# Changes to a minibinder against acyloxyacyl hydrolase

The target is acyloxyacyl hydrolase from *Hylemonella gracilis*.

Target sequence: MCLREFRLHRLLHSIERLALVGLLVCMSGPAWAFDVQMGLGMANFAEDEGSSVSLEVGQGNWQAGVSYSQAYTSSRNLPVWRGYEVAMAGFGYRNPMENLTTYVRGGLLWLVDTEQIFKRDSNPGRFLLIGIEAPLLKTHSNGVLKVALEGGSMGKGAELRTGEEVGHGFLSQALLKWAF

Starting binder sequence: DEMSEVLQRILAVAQQVAKQMEERAKNTKDPEEKEFAENAKQRAESLAEFVRMLLRINDALQSQ

A model of the two together, with the target as the first chain:
């Protein structure tokens, strides 16, 4: 199995795990008061492009969430197969408005050296993001499809064996979310 | 393909959860538990609907 197939395998199993955890949250009492949503996203960890899957739970104006992302260093004049994984966990505050919701969220960020390219790391790092999300449609089962854009900062990251830094700087995402 | 296999496993679990919550809602005497089970059933059905949508998209991409 080549590295590309291995990374796809890990992403798909992360999607599965987060979906199942979301179901478990729905089955927890008094879980009928919790909002639960999954996200699939495209991210930029500074100049590193990536993809993400996330799970968020919320109650009232508060939310908590976790995410798993794969990031590539291909734009850094490094070998194409150089990459790393990012885990994030945190909480936030959301402000619903007429047609959209604004939010702020922050927490801890872990860089995972799956390809053995880090010289050193400063895990856990931190992140702070602001964002907006808006509903696109509501289904017969009361599921809601949403889009979201978020941006902010992250750090302290890791140093690659080449001396370059990852996991520090501007962080942005575009997400498709399903509330269920 | 691996995508379809993963999505079908999620779908199967969501459908099983919905069925279990339906039975729980029918069999309980506690109104609070009944409301909880009915809500959990509907949310599991919503996840199943999303996963079916993803399966259709994946099948369409496979046939290009």
């Amino acid at each position: 199995m080549c590295l590309r197939e291995f990374r796809l395998h890990r992403l798909l199993h992360s999607i599965e795990r987060l979906a199942l955890v979301g179901l478990l949250v729905c089955m927890s009492g008094p879980a009928w008061a919790f909002d639960v949503q999954m996200g699939l996203g495209m991210a930029n960890f500074a100049e590193d492009e990536g993809s993400s899957v996330s799970l968020e739970v919320g109650q009232g104006n508060w939310q908590a969430g976790v995410s798993y992302s794969q990031a590539y260093t291909s734009s850094r004049n490094l070998p194409v197969w150089r990459g790393y994984e990012v885990a994030m966990a945190g909480f936030g505050y959301r402000n619903p408005m007429e047609n959209l919701t604004t939010y702020v969220r922050g927490g801890l960020l872990w860089l995972v050296d799956t390809e053995q390219i880090f010289k050193r790391d400063s895990n856990p790092g931190r992140f702070l993001l602001i964002g907006i999300e808006a509903p696109l449609l509501k289904t017969h089962s009361n599921g809601v499809l949403k889009v979201a854009l978020e941006g902010g900062s992250m750090g302290k990251g890791a140093e690659l064996r080449t001396g370059e830094e990852v996991g520090h700087g501007f962080l942005s995402q575009a997400l498709l979310k399903w509330a269920f | 393909d691996e995508m379809s296999e993963v999505l079908q496993r999620i779908l199967a679990v969501a459908q099983q959860v919905a069925k279990q919550m339906e039975e729980r809602a029918k069999n309980t005497k506690d109104p609070e538990e009944k409301e909880f089970a009915e809500n959990a059933k509907q949310r599991a059905e919503s996840l199943a609907e999303f996963v079916r949508m993803l399966l259709r998209i994946n099948d369409a991409l496979q046939s290009q």

All structures and effects on binding described here are computed predictions, not laboratory measurements.

## Trial 1: E2→K/V6→M

In the binder's first helix, E2 hydrogen-bonds to target H9, and V6 rests against target L12 and E16. If both changes are made, predicted binding is poorer. Binder M6 adds contact with target I15, but K2 merely grazes target L12, so losing the hydrogen bond may outweigh the gain. The starting design remains the parent sequence.

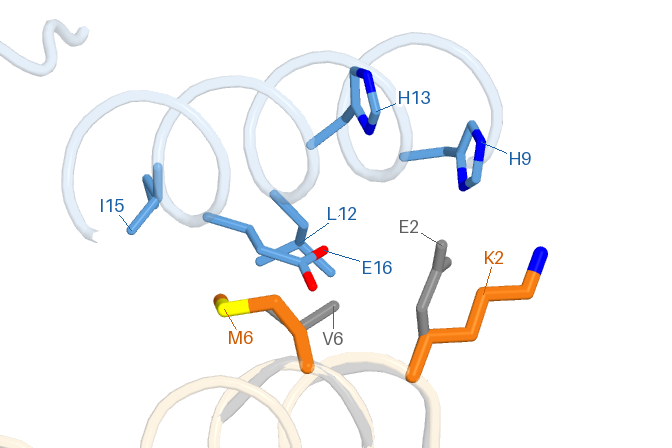
E2→K/V6→M near target H9, L12, I15 and E16, with old side chains gray, new ones orange and target residues blue. Each close-up shows one of several predicted models, with close polar atoms joined by dashes; the text goes by what most predictions agree on, which may be fewer bonds.

## Trial 2: V13→F/S46→L/F50→Y

Binder V13 touches target L20, while in the second helix S46 hydrogen-bonds to target W178 and F50 lies against that same tryptophan. Here the changes sharply lower predicted binding. The variant cannot be placed reliably, perhaps because leucine is bulkier than serine and lacks its hydroxyl, though any of the three could contribute.

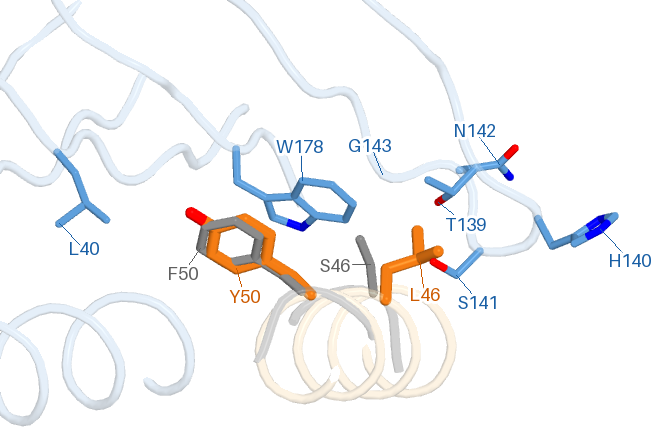
S46→L/F50→Y laid onto the earlier design's pose, near target L40, S141 and W178.

## Trial 3: R43→G/S46→A

Binder R43 hydrogen-bonds to the target backbone at A31, F34 and F180, and binder S46 to target W178. The variant's modelled binding is far weaker than that of the parent sequence. No dependable complex emerges, plausibly because both polar side chains are lost and glycine can destabilize a helix.

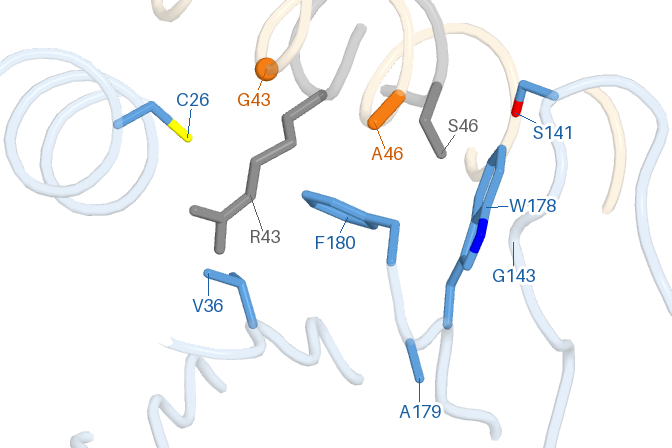
R43→G/S46→A with target C26, W178 and F180.

## Trial 4: R9→Q/V17→I/S46→L

Binder R9 forms a salt bridge with target E16, V17 touches target M27, and S46 bonds to target W178. The changes leave the predicted hold much looser. The binding mode becomes uncertain, and the recurrence of S46→L casts suspicion on it without isolating it.

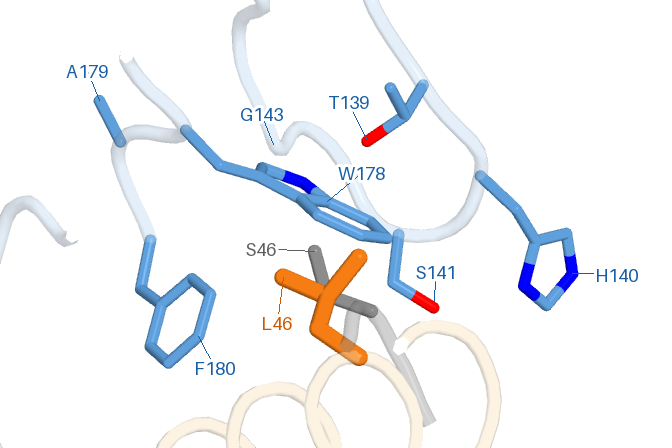
S46→L among target S141, W178 and F180.

## Trial 5: F36→H/A40→V

In the second helix, binder F36 covers target M27, S28 and G29, while A40 skims target C26. The pair of changes improves predicted affinity. Binder H36 now hydrogen-bonds to the target backbone at M27 and G29, and binder V40 meets target M27. Histidine may satisfy exposed backbone where the target helix ends, while valine adds nonpolar contact. Both enter the parent sequence.

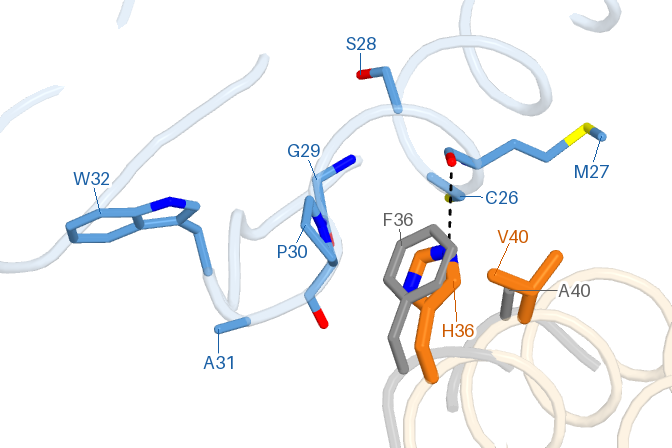
F36→H/A40→V beside target C26 through W32.

## Trial 6: Q42→R/E45→K

Binder Q42 lies against target N142, and E45 brushes target S141. Judged against the parent sequence, the variant's predicted hold is firmer. Both new side chains make only glancing contact, and binder R43 loses its bond to target F180, so the contacts do not explain the gain. Both changes are kept.

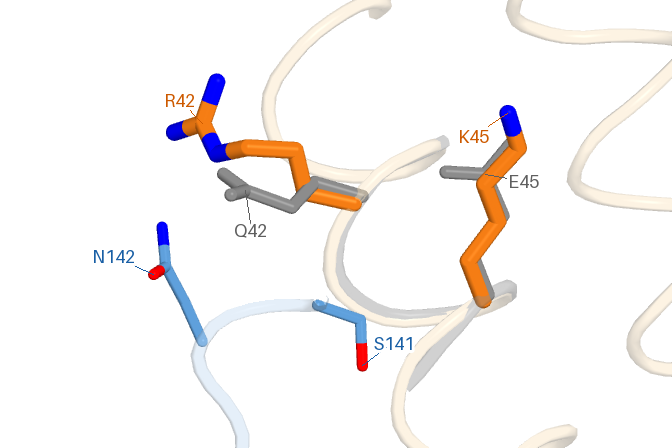
Q42→R/E45→K beside target S141 and N142.

## Trial 7: R43→M/S46→M/F50→I

Binder R43 bonds to the backbone of target F34, while S46 and F50 engage target W178. With these changes, binding is expected to be much poorer. No convincing arrangement is found, possibly because nonpolar side chains cannot replace the hydrogen bonds.

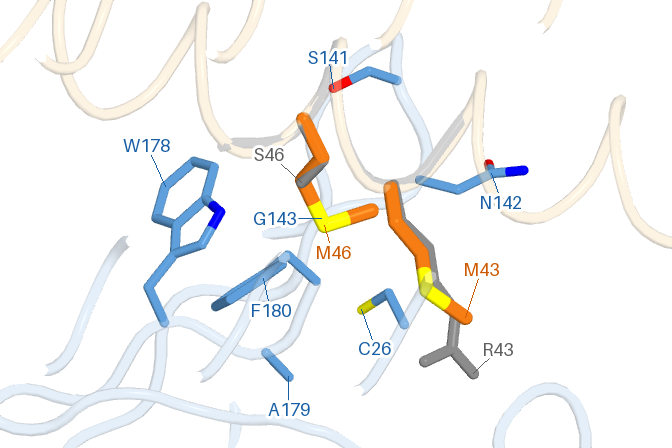
R43→M/S46→M laid onto the earlier design's pose, near target C26, W178 and F180.

## Trial 8: R43→F/L47→T

Besides bonding to the target backbone, binder R43 leans on target C26 and F180; binder L47 contacts target L23 and F180. Here the changes greatly lower computed binding. The binder's placement is unresolved. Losing arginine's hydrogen-bond donors, leucine's nonpolar surface or both could account for this.

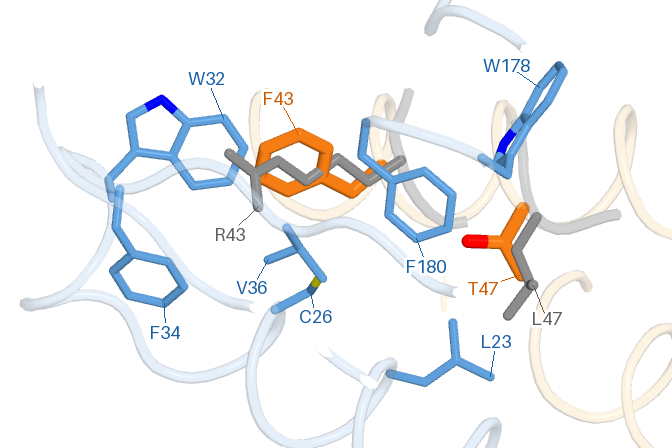
R43→F/L47→T with target L23, C26, F34 and F180.

## Trial 9: M3→A/V13→A/E38→K

Binder M3 and V13 touch target L12 and L20, respectively, while binder E38 has no consistent partner. The variant's predicted binding is stronger than that of the parent sequence. Binder A3 still reaches target L12, A13 only grazes target L20 and L23, and binder K38 remains unengaged.

Elsewhere, binder H36 and R43 gain bonds to the target backbone at S28 and F180, while binder E49 loses one at target S141. Smaller side chains may let the binder settle differently. All three changes are carried forward.

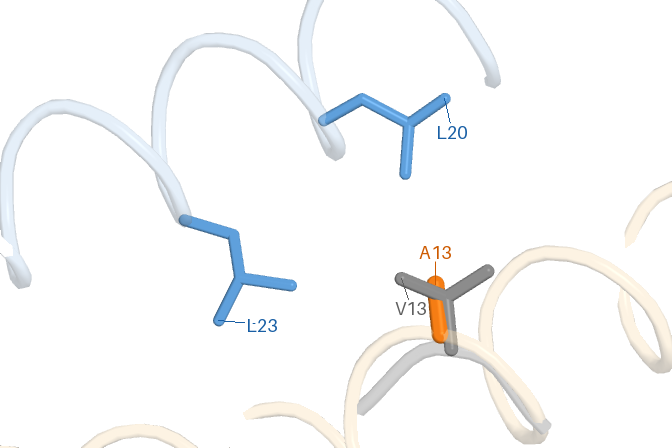
V13→A opposite target L20 and L23.

## Trial 10: V17→F/S46→Y

Binder V17 sits against target L23 and M27, and binder S46 bonds to target W178. The changes leave the modelled hold far looser. No trustworthy complex results, suggesting that at least one site lacks room for an aromatic ring.

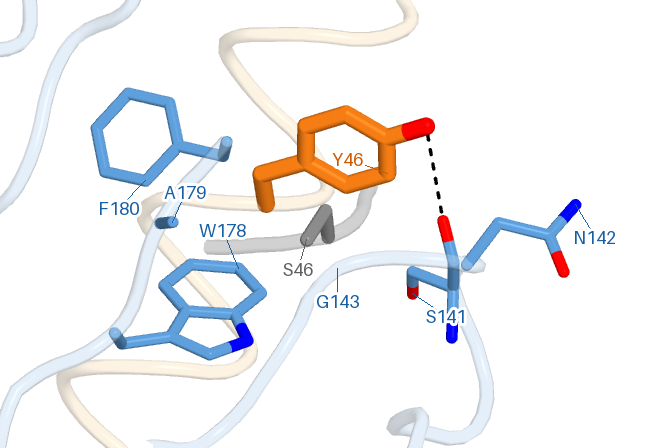
S46→Y among target S141, W178 and F180.

## Trial 11: E2→W/E32→D

Binder E2 hydrogen-bonds to target H9, and E32 rests on target P30. These changes weaken predicted affinity. Binder W2 spreads over target M1, E5 and H9 without the hydrogen bond, while the shorter binder D32 scarcely reaches target P30. Either loss could matter.

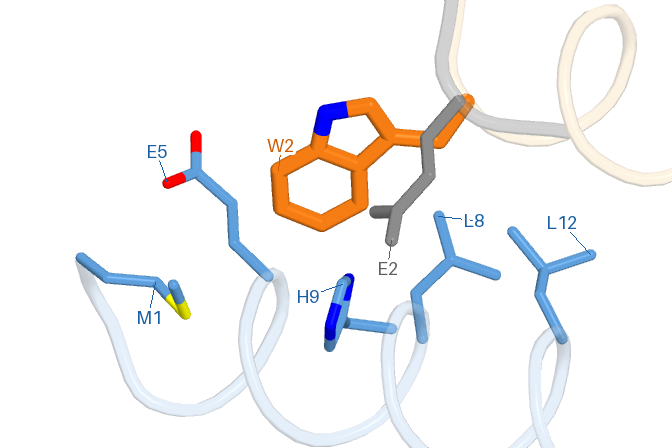
E2→W with target M1, E5, H9 and L12.

## Trial 12: E49→R/F50→H

Binder E49 hydrogen-bonds to target T139 and S141, and binder F50 contacts target W178. Relative to the parent sequence, the predicted hold is much looser. Binder H50 still meets target W178, but R49 finds no stable partner, S46 loses its hydrogen bonds, and V6 leaves target L12. Charge reversal may unseat this patch, although histidine could share responsibility.

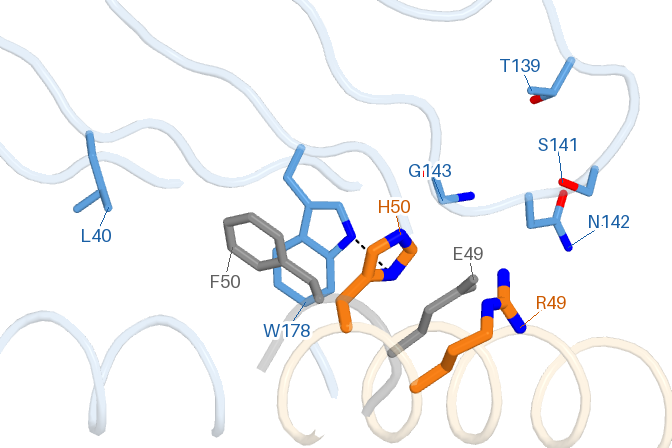
E49→R/F50→H near target T139, S141 and W178.

## Trial 13: R9→K/F50→R

Binder R9 pairs with target E16, and F50 lies against target W178. If both are changed, binding is expected to be far poorer. The complex is too uncertain to assign contacts. Since lysine preserves the positive charge, replacing the aromatic ring seems the likelier cause.

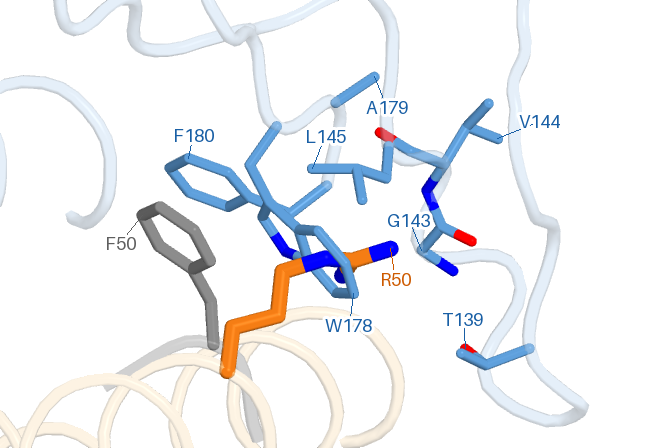
F50→R laid onto the earlier design's pose, near target T139, W178 and F180.

## Trial 14: A3→I/R43→Q

Binder A3 touches target L12, and R43 bonds to the target backbone at F34 and F180. Here the changes lower predicted binding. Binder I3 keeps its contact, and Q43 retains the bond to target F34 but not F180. Binder H36 loses its bond to target S28, although it and binder N39 gain contacts with target A31. Glutamine appears to replace arginine only partly.

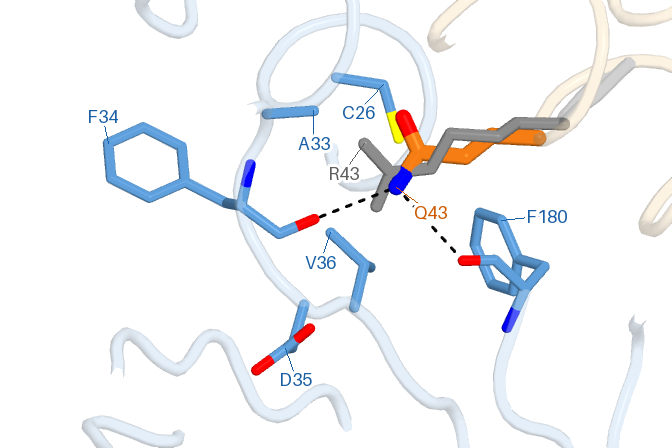
R43→Q with target C26, F34 and F180.

## Trial 15: R42→H/F50→W

Binder R42 brushes target S141 and N142, while binder F50 rests on target W178. The variant's computed binding is weaker than that of the parent sequence. Binder W50 contacts target M38 and W178, binder H42 skims target S141, and binder H36 loses its bond to target S28. The larger ring may shift the binder, but its effect is not isolated.

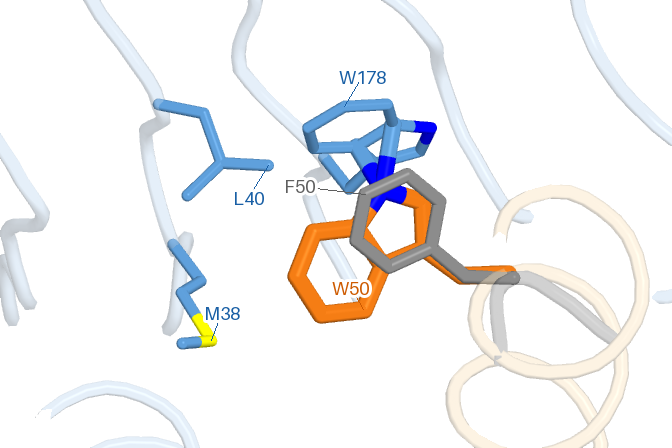
F50→W beside target M38, L40 and W178.

## The resulting design

The best design is that of trial 9, combining M3→A/V13→A/F36→H/E38→K/A40→V/Q42→R/E45→K. It is predicted to bind far better than the starting design, with a confidently modelled interface.

Final binder sequence: DEASEVLQRILAAAQQVAKQMEERAKNTKDPEEKEHAKNVKRRAKSLAEFVRMLLRINDALQSQ

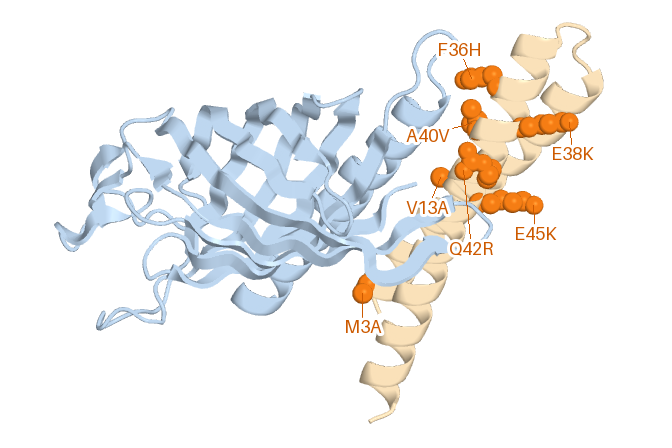
The final complex, with the target pale blue, the binder pale orange and side chains that differ from the start as orange spheres.

## What the predictions favor

The binder's second helix appears to carry the interface. The predictions favor arginine at 43 for the target backbone at F34 and F180, a small, hydrogen-bonding serine at 46 for target W178, and glutamate at 49 for target T139 and S141. Binder V40, L47 and F50 supply nonpolar contact, while H36 bonds to the loop at target S28. Positive charges at binder 38, 42 and 45 accompany gains without clear contacts.

On the first helix, the favored pattern is E2 facing target H9, R9 facing target E16, and nonpolar residues at 3, 6, 10, 13 and 17, with alanine sufficient at 3 and 13.

The changes to avoid are chiefly replacements of binder R43, S46 and F50. None is tested alone, but every variant altering one is predicted to bind worse, and far worse whenever S46 is lost.